Reshaping a minibinder on an isochorismatase-like protein

The surface this binder covers is a stretch of helix, the neighboring loops and the edge of a strand on an isochorismatase-like domain-containing protein from Hyphomicrobiales. The binder, a 94-residue miniprotein, meets it with its second and third helices and the loop between them. All structures and outcomes here are computed, and none has been confirmed by experiment.

The target sequence: MTETMDLIRPRKPLRRLVLEARGRPIAIDAARAALVVVDMQNDFLSPDGWFAARGIDDAWAKPLCPVIERMTALARREGLPVIWVNWGTRPDLMEIHPSHRRKARPSIGDPGYDARMKNGRGPVLERGGWGAAIVPELTVVDTDIHVEKHRYTGFFDNELDSVLRNLDVTTLLVAGINLDRCVLATVMDACHAGYDAVLLADATGTHAPVFCADAALLLIEQVFGFVSTSAALEAAFAAAEPA

The starting binder: MSRRERNLELAEEVLRELERMAKTKGEKARKIIKDLIILMETYKRVALDFVDPKAYIRVLIDSVDWYMRKEKLSEGERRVLRSVKRALEELLRR

A model of the two together, with the target as the first chain:
């Protein structure tokens, strides 16, 4: 008897979830959703890290940690993949955009991508280094998926799109930093790639002026995705009837 | 009274309570309460029209529990945060 190679991919049953969002409620398929957490890394959040070395304290980002922790726990409990999308640079920096290396030093004396952080922390955002590691405030488990990025967007020159396609994901629940930079760029590219991106607006933030955050929220709401919250997502799952 | 107005009224009451409790002597407890204020101000900016503020009070309560697990806190600081949690629970029951 010749065995048939089965190319049919098993598909999870549809799991309709109604989620409160700006403008009007949205319905998503929770069986095809993933939580995507962007750039919750030591170099951005730690007092020993790169942003602190540039005079940016952690007050804008620290409050996100308990919210994101709760969202990753919720996602795992509900069977949603948790995907961490983070910078990881080569030691030679050959993949980093040359103009972005220059922009990383907005003033003379500011540490750029080639800087080393104090207390033996090592190079800025280096692959496998402390600066690139997820902050210890957040729980990471072995079933979580990790995607390394080298651009502001999470979608360029890496495995994110392939991972999402292999997981049969069509909806991204997006958290992390910075709302008006890596998060916005990732949401825009998700839109262009055909995903529905849902920003968890209380699980994202920026150290940029408030008008930058407001502009990003407006663009996502009007064009590139949807704006919801951690509380709305949690309430939506709580309201769903258990199987 | 509109949904937005009702939501704002409770949100401002939560903020008033948090601001009152932020007058604590413990440095870490004060910083944590200020983080809760930031979270509630975020709710007002982004979700006031479509999320019940009681759901956000639950976010704050869960955040207090998270801080108590993750931070090295004195017994005095823990006592302050338990008091914050109780105040939030009372607001939730209204």

Each trial makes one or more substitutions in the running best, which at first is the starting binder.

Leu39Val/Val46His/Val59Asp, placed in the running best, shifts predicted binding sharply for the worse. Before the change, Leu39 on the binder's second helix rests on the target's Pro63 and Val67, Val46 on the same helix meets the target's Ala201, and Val59 on the third covers the target's Ala231. Afterward the binder cannot be placed reliably. Polar groups at nonpolar contacts may be costly, but no single substitution can be blamed.

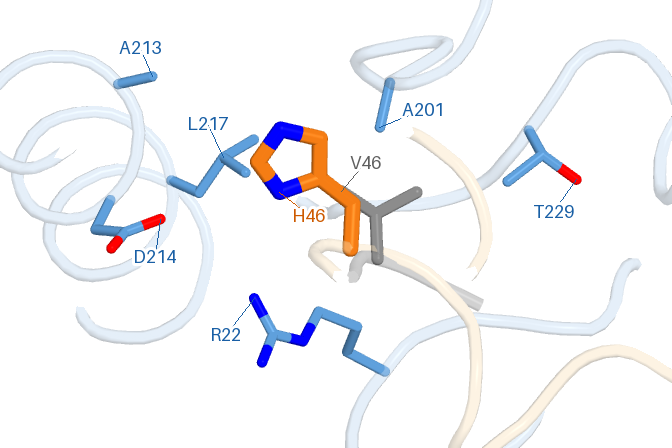
Val46His near the target's Arg22, Ala201 and Leu217, with the old side chain gray, the new one orange and target residues blue. Throughout, dashed lines are the polar contacts of just the one model drawn; the text goes by what most predictions agree on, which may be fewer bonds.

Phe50Tyr/Ala55Lys/Tyr56Leu makes for a much poorer predicted binder. Phe50, in the binder's connecting loop, lies across the target's Glu20, Ala21, Arg22, Ser228 and Thr229, whereas tyrosine keeps only Arg22. On the third helix, Leu56 cannot make Tyr56's hydrogen bond to the target's Asp202, and the binder's Thr42 loses that residue too. Lys55 reaches the target's Ala235, apparently too little compensation.

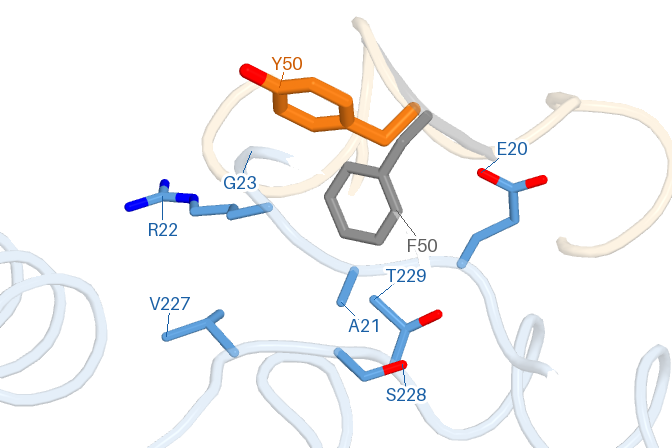
Phe50Tyr beside the target's Glu20, Ala21, Arg22, Ser228 and Thr229.

Ile38Phe/Arg45Leu/Ala55Pro greatly weakens the modelled association. Phe38, on the second helix, keeps the target's Pro63 and adds Trp60, while Leu45 retains the backbone hydrogen bond to the target's Arg22. These contacts do not explain the drop. Proline may strain the third helix, or the lost positive charge near the target's Asp214 may matter.

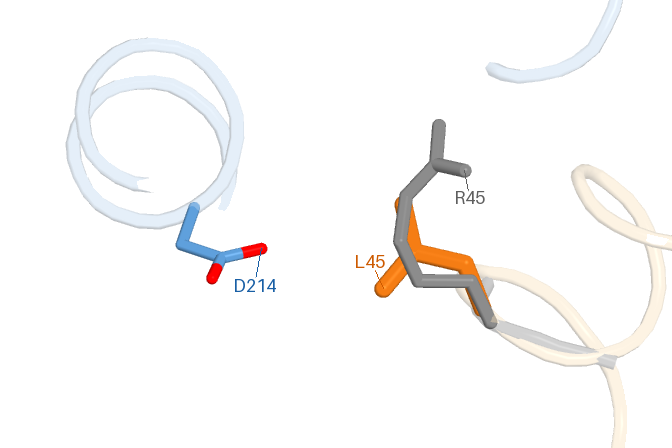
Arg45Leu near the target's Asp214.

With Leu10Phe/Ile38Glu/Phe50Tyr, predicted affinity decreases. Position 10, on the first helix, makes no lasting target contact. Glu38 sets a charge against the target's nonpolar Pro63, and Tyr50 keeps most of the phenylalanine's partners but loses Thr229. The binder's Val46 also gives up its backbone hydrogen bond to the target's Arg22, suggesting a disturbed fit around the loop.

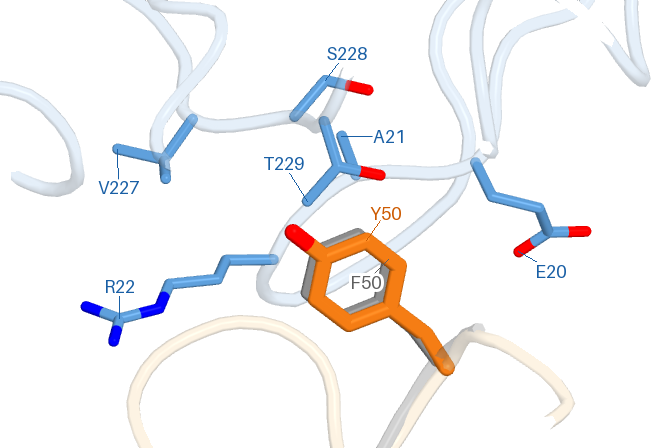
Phe50Tyr with the target's Glu20, Ala21, Arg22 and Thr229.

Asp35His/Lys70Arg/Lys85Arg leaves predicted binding about where it was. His35, on the second helix, touches the target's Pro63 as the aspartate did. On the third helix, Arg70 turns a glancing contact into a hydrogen bond with the backbone of the target's Pro136 and a contact with Glu137, while position 85 stays off the interface. The extra contacts bring no clear gain, and the set is not kept.

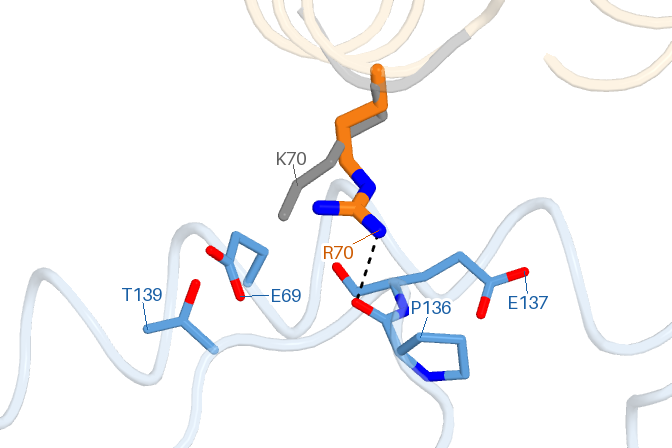
Lys70Arg beside the target's Glu69, Pro136, Glu137 and Thr139.

Ala47Leu alone yields a far poorer binder in the prediction. The small alanine in the binder's loop only grazes the target's Thr229, and with leucine no dependable complex emerges. A larger greasy side chain probably fits badly beside the target's polar Thr229 and Asp202.

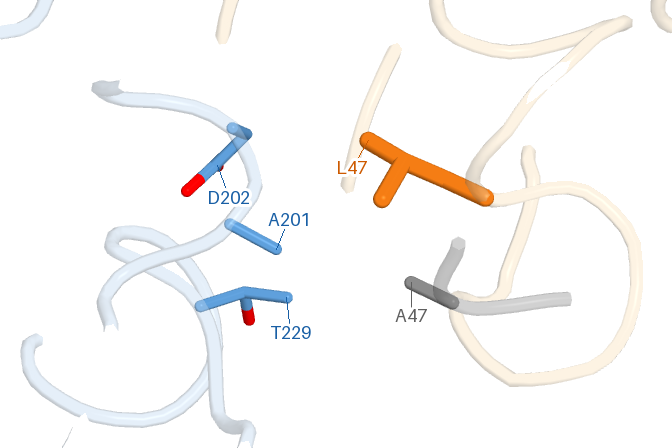
Ala47Leu near the target's Ala201, Asp202 and Thr229.

Leu39Pro weakens the computed association. Proline loses the target's Val67 and only brushes Pro63, and farther along the helix the binder's Val46 loses its hydrogen bond to the target's Arg22. Proline lacks the backbone NH that a helix relies on, so distortion of the second helix is a plausible cause.

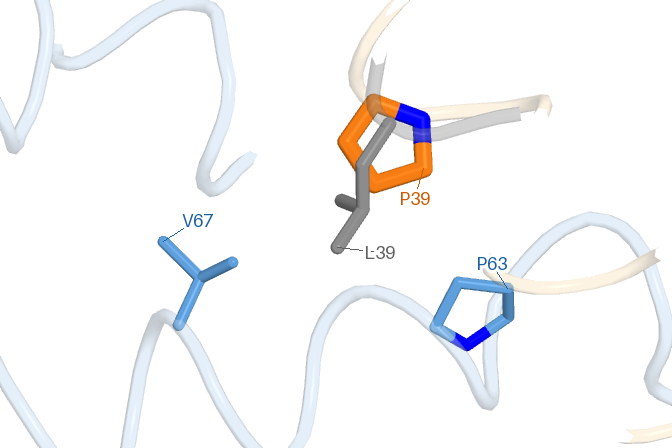
Leu39Pro opposite the target's Pro63 and Val67.

As a result of Leu39Phe, expected affinity falls steeply. Leucine fits against the target's Pro63 and Val67, but the phenylalanine version finds no convincing placement. Both are hydrophobic, so the likely problem is the bulk and rigidity of the ring.

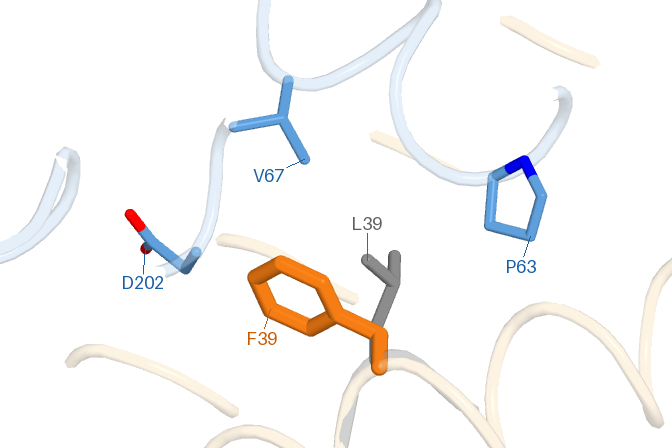
Leu39Phe near the target's Pro63, Val67 and Asp202.

Asp35His/Thr42Tyr/Val46Phe shifts modelled binding unfavorably. His35 stays on the target's Pro63, but both new aromatic rings on the second helix change partners. Tyr42 leaves the target's Asp202 to hydrogen bond with the backbone of Trp60, and Phe46 trades the target's Ala201 and Arg22 for Leu217. The shorter originals may simply fit better.

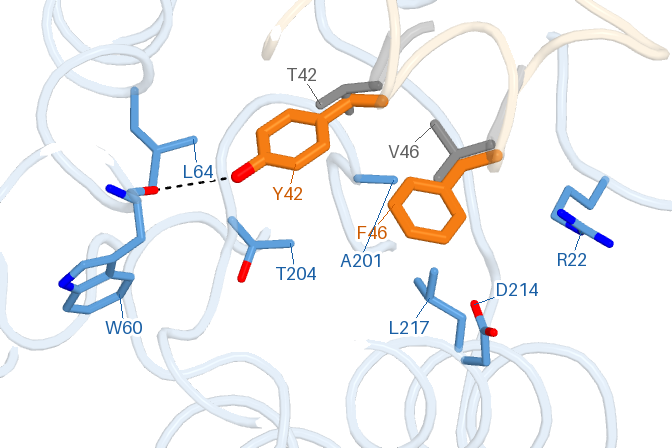
Val46Phe and Thr42Tyr among the target's Arg22, Trp60, Ala201 and Leu217.

Ala47Asn/Phe50Leu/Ala55Gln gives a roughly equivalent predicted binder. Asn47 hydrogen bonds to the target's Asp202 and Thr229, while the binder's Tyr56 lets go of Asp202. Leu50 keeps only the target's Glu20 and Ala21, and Gln55 makes faint contacts. Gains and losses seem to cancel, and the running best stays. Asparagine is near leucine in size, which suggests polarity matters at position 47.

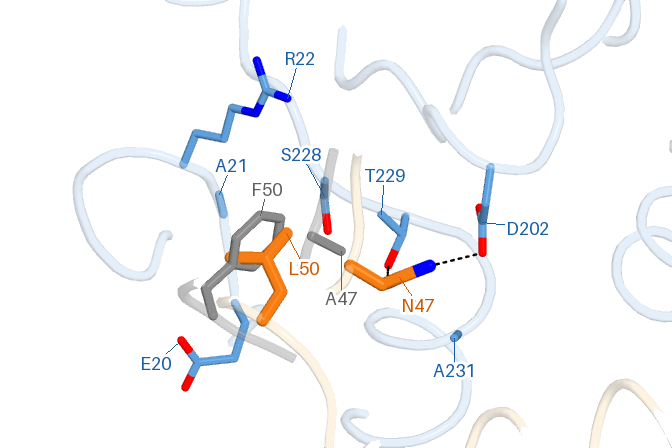
Phe50Leu and Ala47Asn with the target's Glu20, Ala21, Asp202 and Thr229.

Ile38Phe/Phe50Asp/Tyr56Lys strongly weakens the predicted association. Phe38 still meets the target's Pro63, and Lys56 forms a salt bridge with its Asp202. However, Asp50 loses the target's Arg22, Ser228 and Thr229 and puts a negative charge beside Glu20. The new salt bridge does not appear to make up for the missing aromatic rings at 50 and 56.

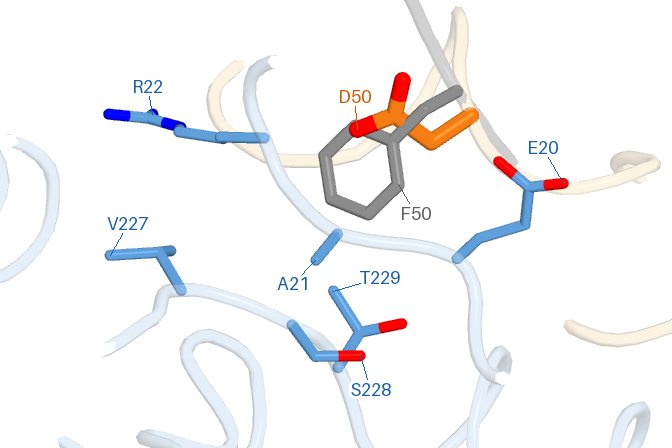
Phe50Asp beside the target's Glu20, Ala21, Arg22 and Thr229.

With Asp35Gly/Arg45Trp/Lys70Glu, computed affinity drops a long way. The model no longer settles on a binding position, so any explanation is tentative. Glycine can loosen the second helix, Trp45 removes a positive charge near the target's Asp214, and Glu70 would face the target's acidic Glu69 and Glu137.

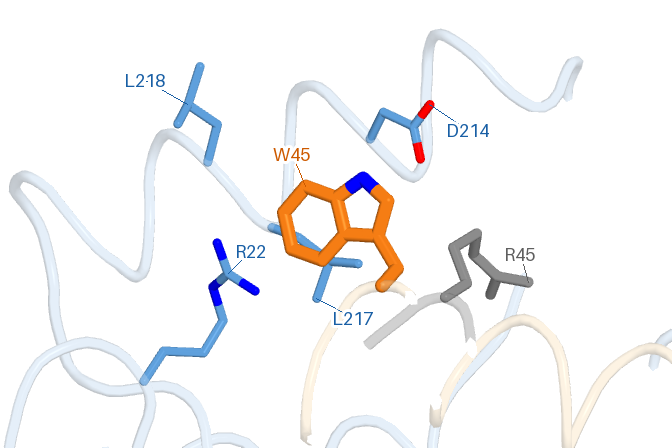
Arg45Trp near the target's Arg22, Asp214, Leu217 and Leu218.

Val46Thr leaves modelled binding essentially unchanged and is not adopted. Threonine has nearly the shape of valine, and it preserves both the contact with the target's Ala201 and the backbone hydrogen bond to Arg22. Size seems more important here than strict hydrophobicity.

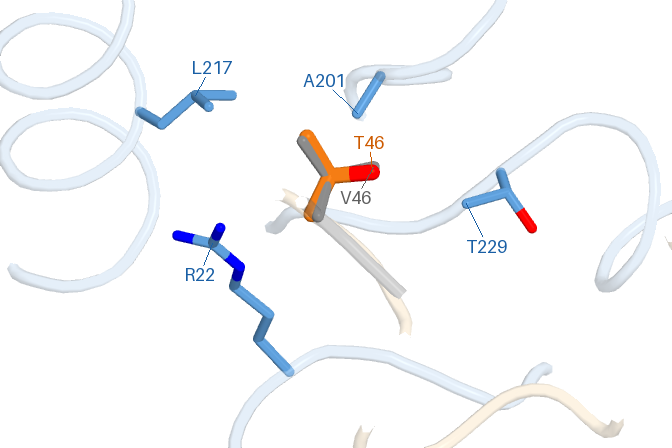
Val46Thr beside the target's Arg22 and Ala201.

Asp35Leu/Val59Ile/Asp62Ser makes a much poorer binder by prediction. Leu35 adds the target's Lys62 to its Pro63 contact, and Ile59 stays on the target's Ala231. On the third helix, Ser62 reduces a salt bridge with the target's Arg70 to a hydrogen bond. That lost charge pair is the obvious suspect, though it is not tested alone.

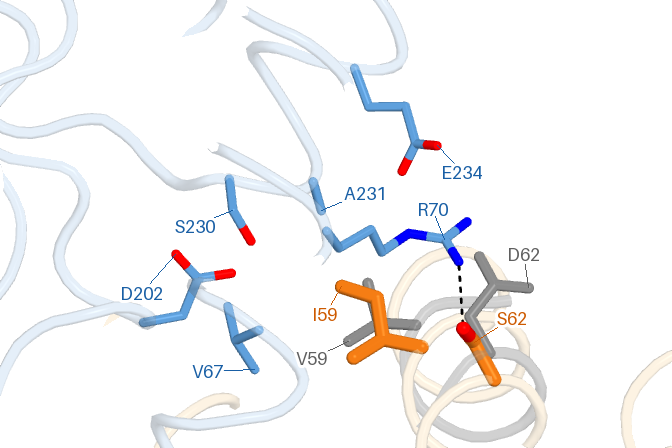
Val59Ile and Asp62Ser facing the target's Arg70, Ala231 and Glu234.

Ile38Glu/Ala47Ile/Phe50Leu loosens the predicted association. Glu38 falls away from the target's Pro63, Ile47 presses on its Thr229, and Leu50 holds only its Ala21 and Arg22. The binder's Val46 moves from the target's Ala201 to Leu217, and the binder's Tyr56 loses the target's Ala231, as though the whole interface has slipped.

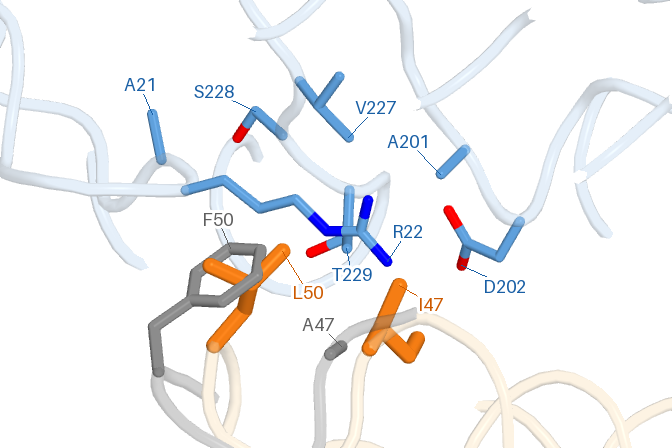
Phe50Leu and Ala47Ile with the target's Ala21, Arg22 and Thr229.

As a result of Trp66Tyr, predicted affinity increases. Tryptophan on the binder's third helix lies against the target's Cys65, Pro66, Glu69 and Glu137. Tyrosine keeps the helix contacts and now hydrogen bonds to the backbone of Glu137. A ring tipped with a hydroxyl likely suits this meeting of helix and loop. This design becomes the running best.

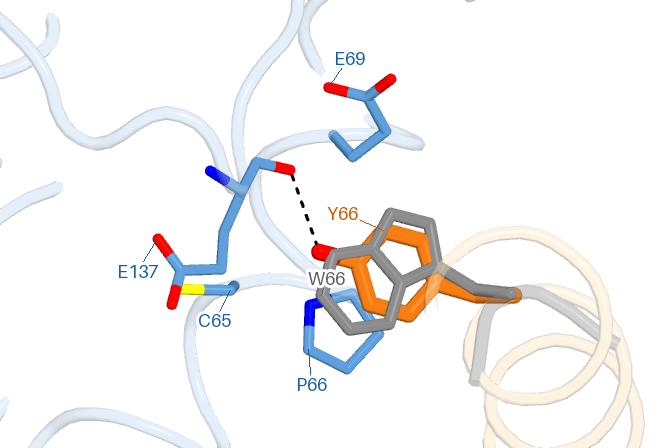
Trp66Tyr against the target's Cys65, Pro66, Glu69 and Glu137.

Asp35Arg/Leu39Gln/Leu91Tyr, added to that design, shifts computed binding favorably. Arg35 lies along the target's Lys62 as well as Pro63, perhaps using the nonpolar stem of its long side chain. Gln39 only skims the target's Pro63, Pro66 and Val67, so leucine's close contact is dispensable in this setting. Tyr91, on the fourth helix, has no lasting target contact. The credit cannot be divided, and all three are carried forward.

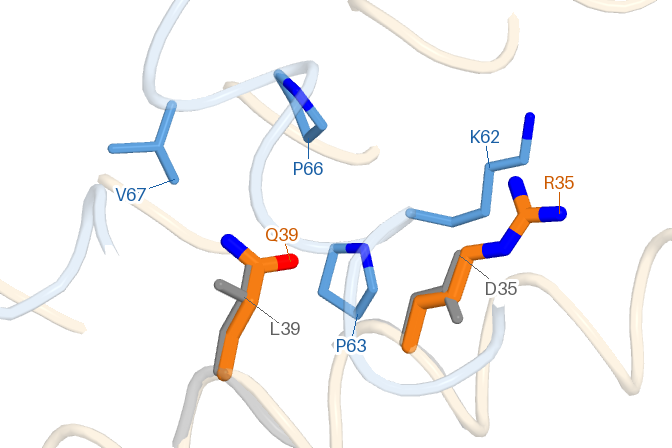
Asp35Arg and Leu39Gln opposite the target's Lys62, Pro63, Pro66 and Val67.

Gly26Glu/Ile38Val/Pro53Ala makes a better predicted binder than the running best. Val38 keeps isoleucine's contact with the target's Pro63, while neither Glu26, in a loop, nor Ala53, on the third helix, steadily touches the target. The contacts offer no explanation, though a change in the binder's own fold could contribute. All three are kept.

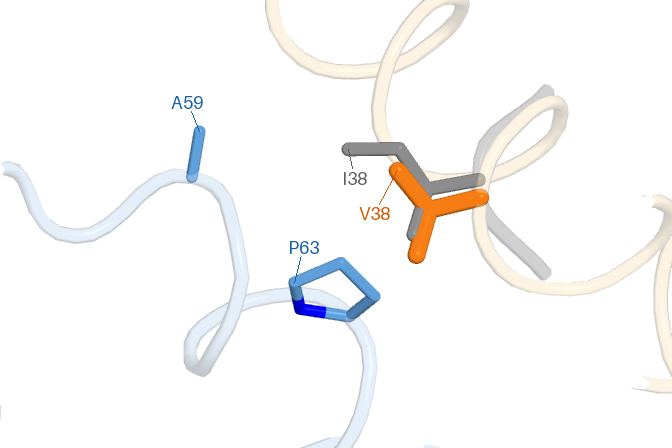
Ile38Val near the target's Ala59 and Pro63.

That design is the overall best, predicted to bind far better than the start and with a confidently modelled interface. It carries Gly26Glu/Asp35Arg/Ile38Val/Leu39Gln/Pro53Ala/Trp66Tyr/Leu91Tyr. It also shows salt bridges from the binder's Arg45 to the target's Asp214, and from the binder's Lys70 to the target's Glu69.

The final binder: MSRRERNLELAEEVLRELERMAKTKEEKARKIIKRLIVQMETYKRVALDFVDAKAYIRVLIDSVDYYMRKEKLSEGERRVLRSVKRALEEYLRR

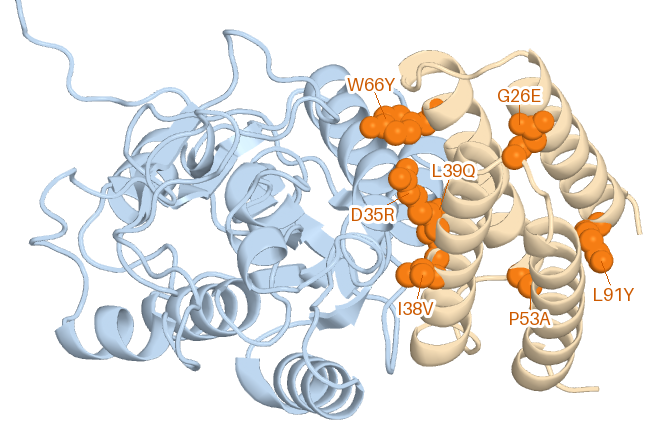
The whole final complex, with the target pale blue, the binder pale orange and side chains that differ from the start as orange spheres.

Against this target, the predictions favor a binder that covers the target's Pro63 and Pro66 helix while gripping the loops around its Arg22 and Asp202. The clearest single lesson is tyrosine at binder position 66, bonded to the backbone of the target's Glu137. The best design also has Arg35 and a compact Val38 over the target's Pro63, a flexible Gln39, and small side chains at 42, 46, 47 and 59. It keeps Phe50 across the target's loop and strand edge, Tyr56 bonded to the target's Asp202, and complementary charges at Arg45, Asp62 and Lys70, though these are only changed in combinations.

The predictions argue most directly against proline or phenylalanine at binder position 39 and leucine at 47. With less certainty, they disfavor large rings at 38, 42 and 46, acidic side chains at 38, 50, 59 and 70, and giving up the salt bridge to the target's Arg70.